The target is the DUF4219 domain-containing protein from Trichonephila clavipes, possibly just one domain of it.

Target sequence: MNSVASTLNRVTDMEFNNQISVLTQNNWNTWKHDMQVLLMHYGCWQFIIQTKPEQPDEEATYKEKLDLQLRKDRCYTLIYTNISSDLKNLITETTDGVAAWKILKDHFEPVTRARVIQLLDQFFGTKYQPGEDVGIFISRVKTAATRLQEAGHKLDDLYIGFQLIRWLPQEFSLPCNKSTDGKKRTSELSKLKQS

Starting minibinder: SEKEAALNLEREGENILKTPAEWARLAIESGALRLAKKILEVIEDVAERSVDMAREYMEQFEDDEDAQRRLRGYISAARDIAEEVREEYEEAR

Here is the predicted structure of the unmutated complex.
């Protein structure tokens, strides 16, 4: 009992420290989920999920109309203050948090899918070129992996190693063991990528 | 230690295959079937290597019934993921 009540009190007391990462070109999925939680905490998320804009009742009192507008303004403020300056230009022509959210979502979600497909094709399509320096090839694989990670897709180091093993020339395998299974080669090449 | 090795396999098994499986499915849904095939071949290779490694650990820990159960579950899950993605690819091809 007391631990549950204490936990709830701690969450409430920590609401003033609800900073999230600033939205950049590379973190839409993470930012979207963090911003959703922040908007839920401040009572603004309901505006985003409604199919119709919330309008005040014509018979609403002045206080009720003001309260609704303040909540709508809060929604926009939370979104605007948590995106990078180069992205603020996308939403400067509105002060409506719902419109701002839609603009950002429309901007990122189609581009994010196409971008991820492009980055995956680059990573899985990176092949050793005849005559290429091995260090340059390793650098190209690592660069493709980093770009995937920057787009929000954590890449296990094992897959970097497999990409190296699949395309590096045989002379980087231990030549004294033709029957060596791929498990050893994966381990050895993972060590190479550290260099 | 033996528990460290078993826990590492259990922890890494789901992460290793689920993410590439999601990528292969995304590629299939997007019509990028050459990419999907490349990813699927990696998934199948990783699954086979993971199964081989899990079997080696099962031999090492023959007397640990909990480790045996976990490693058998891991083998089954790795094979299921690879088979599911292969079936999805073949249906889309």
């Amino acid at each position: 009992m007391n631990s549950v009540a204490s936990t709830l009190n701690r969450v409430t007391d920590m609401e003033f420290n609800n900073q999230i990462s600033v939205l950049t070109q590379n973190n839409w999925n993470t930012w979207k989920h963090d911003m959703q939680v922040l908007l839920m905490h401040y009572g603004c998320w309901q505006f985003i999920i409604q199919t119709k804009p919330e309008q005040p009742d014509e018979e609403a009192t002045y206080k009720e109309k003001l309260d609704l507008q303040l909540r709508k303004d809060r929604c926009y403020t939370l979104i605007y203050t948590n995106i990078s300056s180069d992205l603020k230009n996308l939403i400067t022509e509105t002060t409506d948090g719902v419109a701002a959210w839609k603009i950002l979502k429309d901007h990122f979600e189609p581009v994010t899918r196409a971008r991820v497909i492009q980055l995956l094709d680059q990573f899985f399509g990176t092949k050793y070129q005849p005559g290429e320096d091995v260090g340059i090839f390793i650098s190209r694989v690592k660069t493709a992996a980093t770009r995937l990670q920057e787009a929000g897709h954590k890449l296990d180091d094992l897959y970097i190693g497999f990409q190296l093993i699949r395309w590096l020339p045989q002379e980087f395998s231990l030549p004294c063991n033709k029957s060596t299974d791929g498990k050893k080669r994966t381990s050895e090449l993972s060590k190479l990528k550290q260099s | 230690s033996e528990k460290e090795a078993a826990l590492n396999l259990e922890r890494e098994g789901e992460n290793i295959l689920k993410t590439p499986a999601e990528w292969a499915r995304l590629a299939i849904e997007s019509g990028a079937l050459r990419l999907a095939k490349k990813i699927l071949e990696v998934i199948e290779d990783v699954a086979e290597r993971s199964v081989d490694m899990a079997r080696e650990y099962m031999e090492q820990f023959e007397d640990d019934e909990d480790a045996q159960r976990r490693l058998r579950g891991y083998i089954s899950a790795a094979r299921d993921i690879a088979e599911e993605v292969r079936e999805e690819y073949e249906e889309a091809r």

All structures and effects described here are computed by a model rather than measured, so real binding may differ.

The first mutant, S30D, leaves predicted binding about unchanged. Binder Ser30, in helix 1, rests against target Ile117, and aspartate does the same. The added negative charge finds no partner, and the starting sequence remains the best design so far.

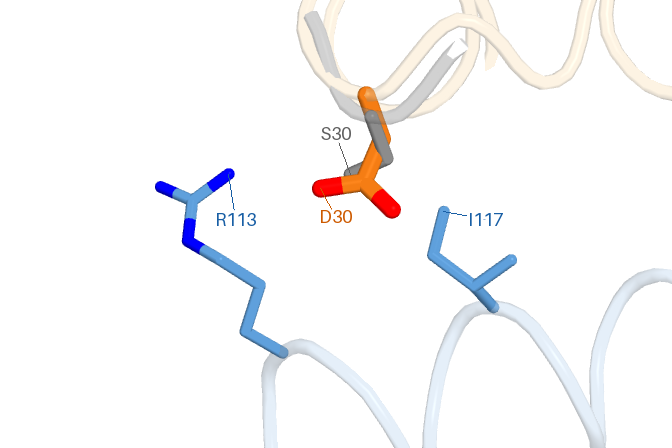
S30D beside target Arg113 and Ile117, with the old side chain in gray, the new one in orange and target residues in blue. In every panel, a dashed line is a polar contact in that particular model; the text counts only contacts that most of the models share.

Combining G13I and S30E, both in helix 1, is predicted to stabilize the complex. Glu30 keeps the contact with target Ile117 and forms a salt bridge with target Arg113, presumably because it reaches farther than aspartate. Position 13 has no consistent target contact before or after, although replacing glycine may firm up the helix. The binder also repositions, bringing its Ile16 against target Asp156. The two effects cannot be separated, and both mutations are carried forward.

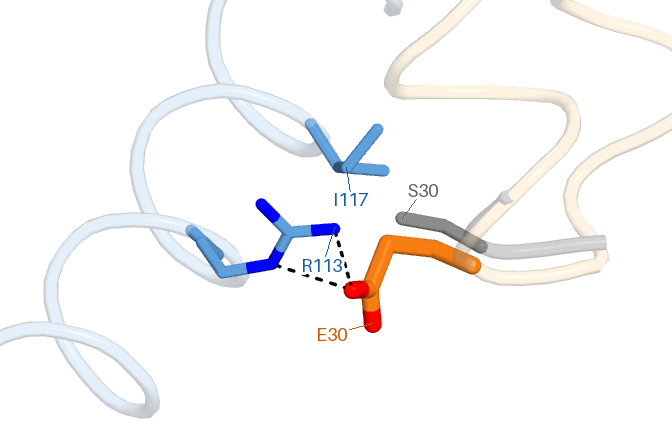
S30E with target Arg113 and Ile117.

With I16M in helix 1, the modelled interface is about as good as that of the best design so far. Like isoleucine, methionine lies against target Asp156, Leu158 and Tyr159, and it also reaches Phe162. Binder Met53 meets target Gly182 as well. These extra contacts bring no clear benefit, so the mutant is set aside.

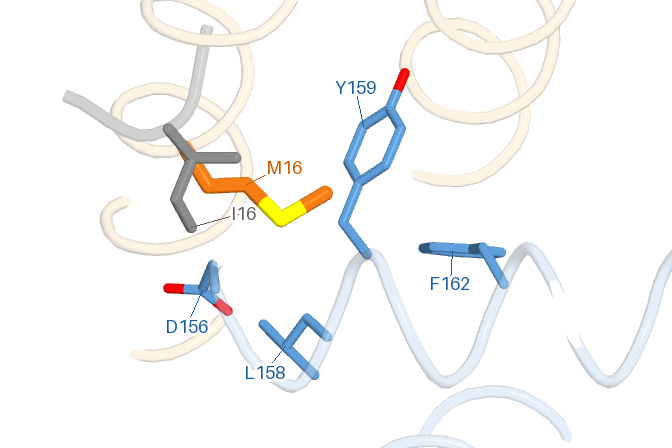
I16M among target Asp156, Leu158, Tyr159 and Phe162.

L35F, in helix 2, makes the design far less likely to bind, by the model. Binder Leu35 fits among target Ile117, Leu120, Asp121 and Phe124. With phenylalanine there, the binder cannot be placed reliably, so there are no new contacts to compare. A rigid ring may simply be too bulky for this spot, and Leu35 stays.

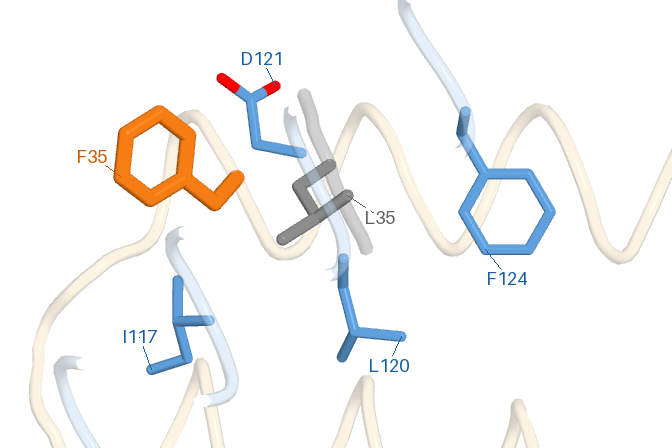
L35F with target Ile117, Leu120, Asp121 and Phe124.

When I16M is paired with V42A in helix 2, predicted binding is improved. Met16 again adds target Phe162 to its neighbors, while Ala42 keeps valine's contacts with target Phe124 and Arg166 but gives up Tyr159. Since I16M alone makes little difference, the gain points to V42A, by itself or in concert with Met16. Perhaps the smaller side chain lets the helix settle more comfortably. This double mutant becomes the best design so far.

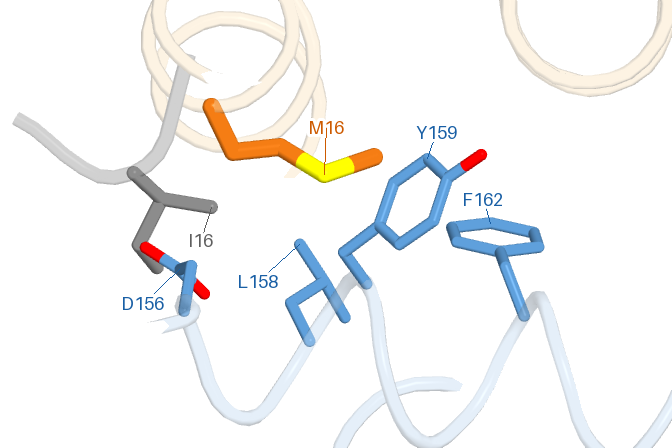
I16M in the double mutant, with target Asp156, Leu158, Tyr159 and Phe162.

M16P with E41D is predicted to destabilize the complex severely. Pro16 retains only target Asp156, losing Leu158, Tyr159 and Phe162, and the binder sits differently. In helix 2, position 41 just grazes target Arg166 with either acid. Proline is the likelier culprit, since it sheds hydrophobic contacts and tends to disrupt helices, but it is not tested alone. Neither mutation is kept.

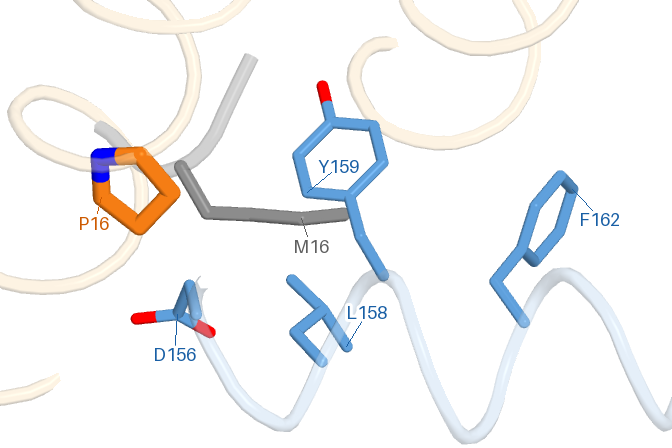
M16P beside target Asp156, Leu158, Tyr159 and Phe162.

Next come L9A and E29D in helix 1, and the modelled interface deteriorates sharply. Binder Leu9 touches target Leu158, whereas alanine meets target Gly182 instead. Binder Glu29 forms a salt bridge with target Arg113 that the shorter aspartate does not maintain, and binder Leu26 also loses target Val116. Either the lost packing or the lost charge pair could be responsible, and both mutations are dropped.

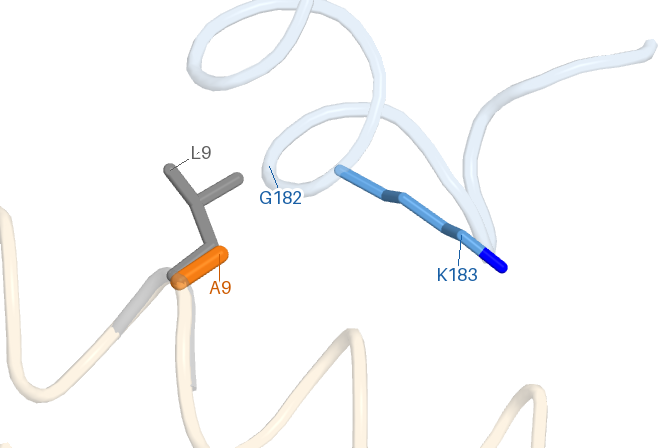
L9A near target Gly182 and Lys183, with the old binder overlaid on the new pose.

At the same positions, L9Q and E29H greatly reduce predicted binding. Gln9 trades the hydrophobic contact with target Leu158 for a hydrogen bond to target Thr186, and His29 loses the salt bridge. As the binder moves, its Met16 gains target Gly161 and Ile165, its Trp23 exchanges target Leu155 for Phe123, and its Pro20 leaves target Tyr159. The new contacts apparently do not compensate, so the best design so far stands.

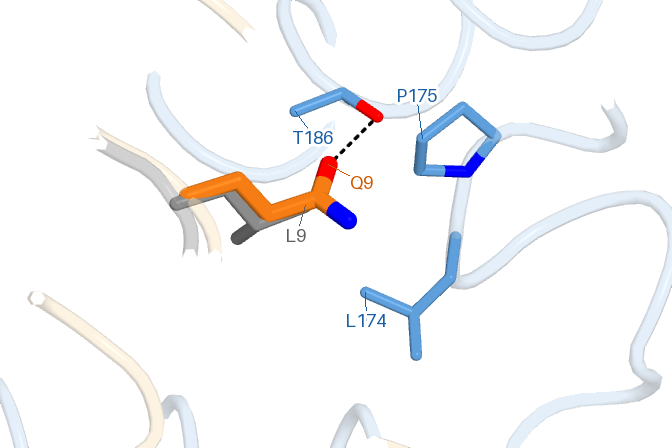
L9Q near target Leu174, Pro175 and Thr186, with the old binder superimposed on the new pose.

A mutant carrying K38D and I39W in helix 2 is less likely to bind, by the model. Reversing the charge at position 38 removes a salt bridge to target Asp121 and leaves aspartate against target Phe124. Trp39 reaches target Phe123 and Phe162 in addition to isoleucine's partner, Phe124. The binder is displaced, and although its Met16 and Trp23 gain neighbors, its Trp23 and Ala42 lose target Phe124 and its Pro20 loses target Tyr159. The large ring may be crowding out existing contacts, and the pair is discarded.

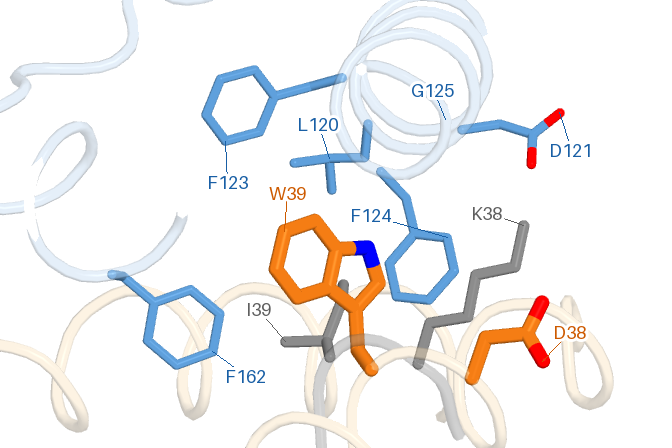
I39W and K38D with target Leu120, Asp121, Phe123, Phe124, Gly125 and Phe162.

E29K together with Y57S reduces predicted binding. Lysine at position 29 cannot pair with target Arg113 and may be repelled by it, while Ser57, in helix 2, loses tyrosine's glancing contact with target Thr180. In the altered placement, binder Lys38 gains target Phe124 and binder Leu26 loses target Val116. The missing salt bridge seems the more plausible cause, and neither mutation goes forward.

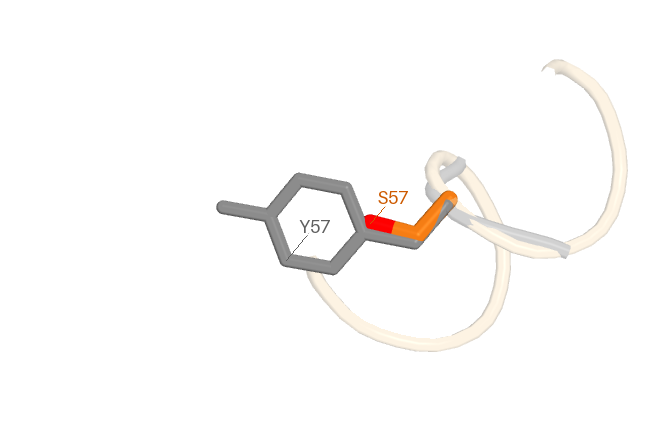
Y57S with the old binder overlaid on the new pose and no target residue near enough to draw.

The single mutation A27G, in helix 1, is predicted to destabilize the complex greatly. Binder Ala27 only brushes target Ile117, yet the glycine mutant has no dependable bound arrangement. So light a contact hardly explains the result. Glycine may loosen the helix or the binder's own core, and alanine is retained.

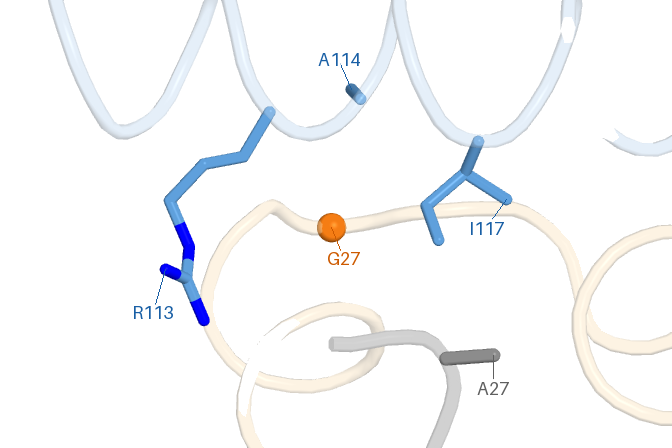
A27G laid onto the earlier design's pose, with target Arg113, Ala114 and Ile117.

With A5S and E30D, both in helix 1, the modelled interface deteriorates badly. Ser5 loses alanine's faint contact with target Lys183. Asp30 still pairs with target Arg113 and touches Ile117, but no longer lies along the arginine as glutamate does. Side-chain length may matter here, though these modest changes do not fully account for so large a drop. The mutant is dropped.

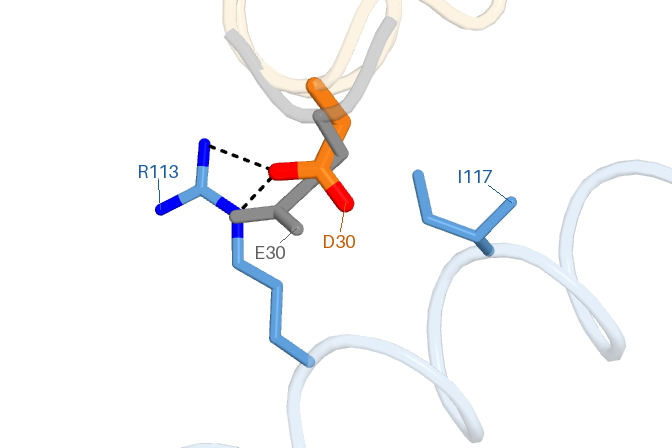
E30D with target Arg113 and Ile117.

Predicted binding is reduced by A6L plus E29N. Position 6, in helix 1, makes no lasting target contact either way, and neutral Asn29 gives up the salt bridge to target Arg113. The binder resettles with its Ile13 and Met16 against target Ile165, but loses contacts from its Pro20 and Leu26, along with the salt bridge between its Asp45 and target Arg166. These losses probably outweigh the new packing, and neither mutation is adopted.

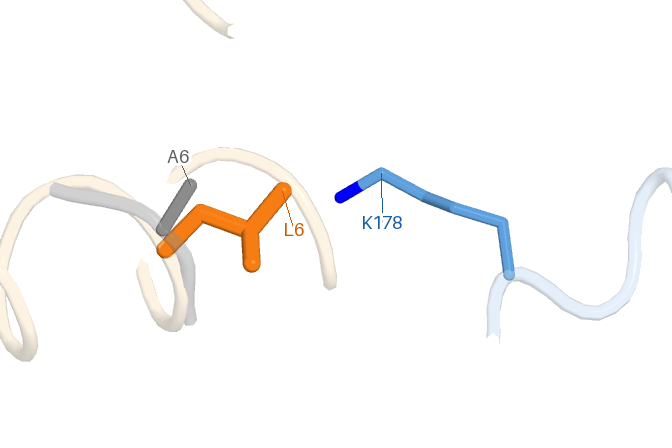
A6L near target Lys178, with the old binder superimposed on the new pose.

E2N with E29F leaves the design less likely to bind, by the model. Position 2, at the start of helix 1, engages the target in neither form. Phe29 merely skims target Arg113, and the binder moves so that its Glu12 pairs with target Lys193. This mutant is also set aside. Every replacement of Glu29 has lost the Arg113 salt bridge and fared worse, which suggests the pairing matters, though each came with a second mutation.

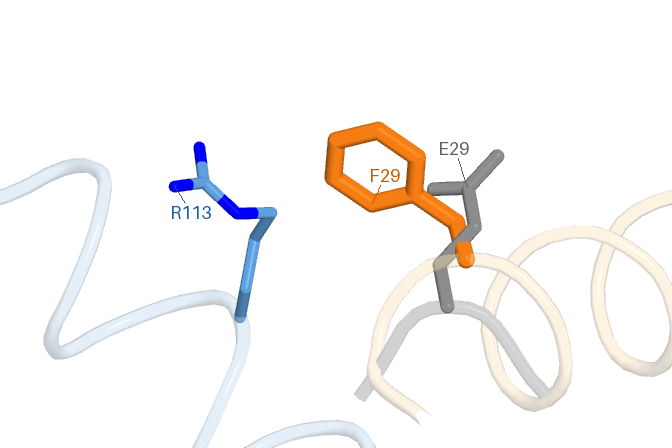
E29F beside target Arg113.

M53W, in helix 2, leaves predicted binding essentially unchanged. Binder Met53 has no consistent partner in the best design so far, while tryptophan leans against target Arg185. Aromatic rings can interact favorably with arginine, but this contact may be too peripheral to matter, and Met53 stays.

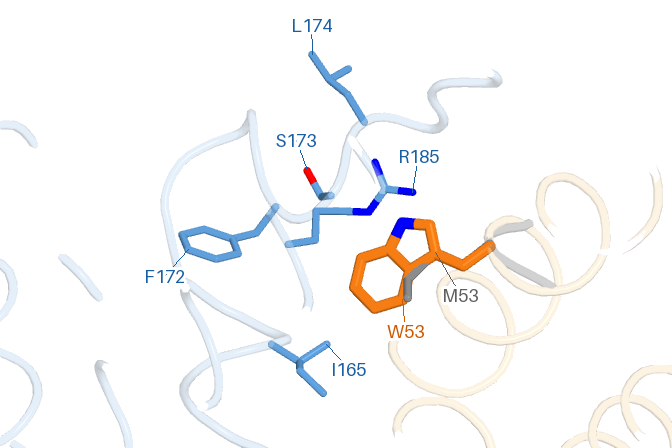
M53W near target Ile165, Phe172, Ser173, Leu174 and Arg185, with the old binder overlaid on the new pose.

With P20Y, in helix 1, the modelled interface improves. Proline touches only target Tyr159, whereas tyrosine spans target Tyr159 and Phe124 as the binder adjusts its position. The ring probably suits this aromatic patch, and removing a proline may also help the helix. This mutant becomes the best design so far.

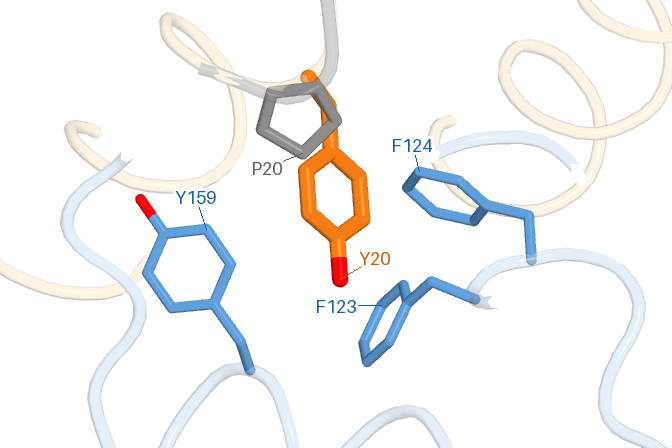
P20Y with target Phe123, Phe124 and Tyr159.

On that background, M16F is predicted to destabilize the complex. Phenylalanine meets the same target residues as methionine, namely Leu158, Tyr159 and Phe162, and binder Leu35 even gains target Phe124. The contacts alone do not explain the decline, but a flexible chain may fit this surface better than a rigid ring. Met16 is kept.

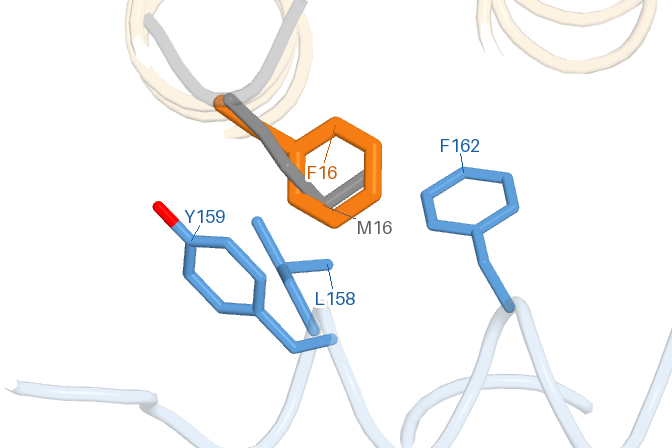
M16F among target Leu158, Tyr159 and Phe162.

The best design overall carries G13I, I16M, P20Y, S30E and V42A. It has a confidently modelled interface, and its predicted binding is far better than that of the starting sequence.

Final sequence: SEKEAALNLEREIENMLKTYAEWARLAIEEGALRLAKKILEAIEDVAERSVDMAREYMEQFEDDEDAQRRLRGYISAARDIAEEVREEYEEAR

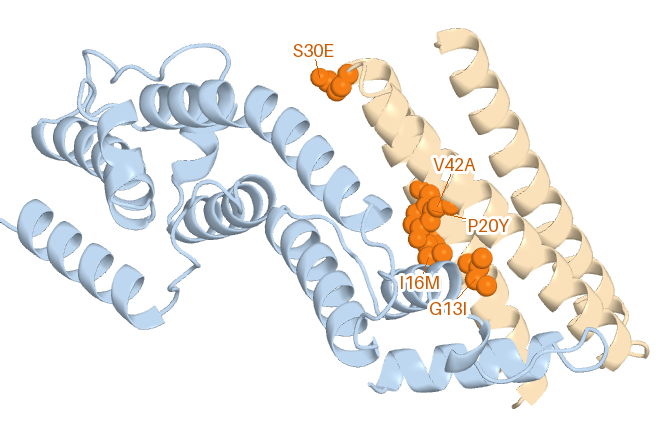
The whole final complex, with the target in pale blue, the binder in pale orange and side chains that differ from the start as orange spheres.

For this target, the predictions favor a hydrophobic face on two helices, bordered by matching charges. In helix 1, binder Ile13 and a flexible Met16 cover target Leu158 and Phe162, while the aromatic Tyr20 and Trp23 engage target Phe124 and Tyr159. Trp23 also hydrogen bonds to target His153, and binder Leu26 covers target Val116 and Ile117. In helix 2, aliphatic side chains of modest size are preferred: Leu35 against target Ile117 and Leu120, with Ile39 and a small Ala42 against target Phe124.

Around that face, the favored design sets glutamates at positions 29 and 30 beside target Arg113, Lys38 beside target Asp121, and Asp45 beside target Arg166. The predictions argue against phenylalanine at binder position 16 or 35 and glycine at 27. With less certainty, because the mutations come in pairs, they also disfavor proline at 16, tryptophan at 39, shortening Glu30, and replacing Leu9, Glu29 or Lys38. Extra contacts do not by themselves improve predicted binding, especially when they come at the cost of existing packing or salt bridges.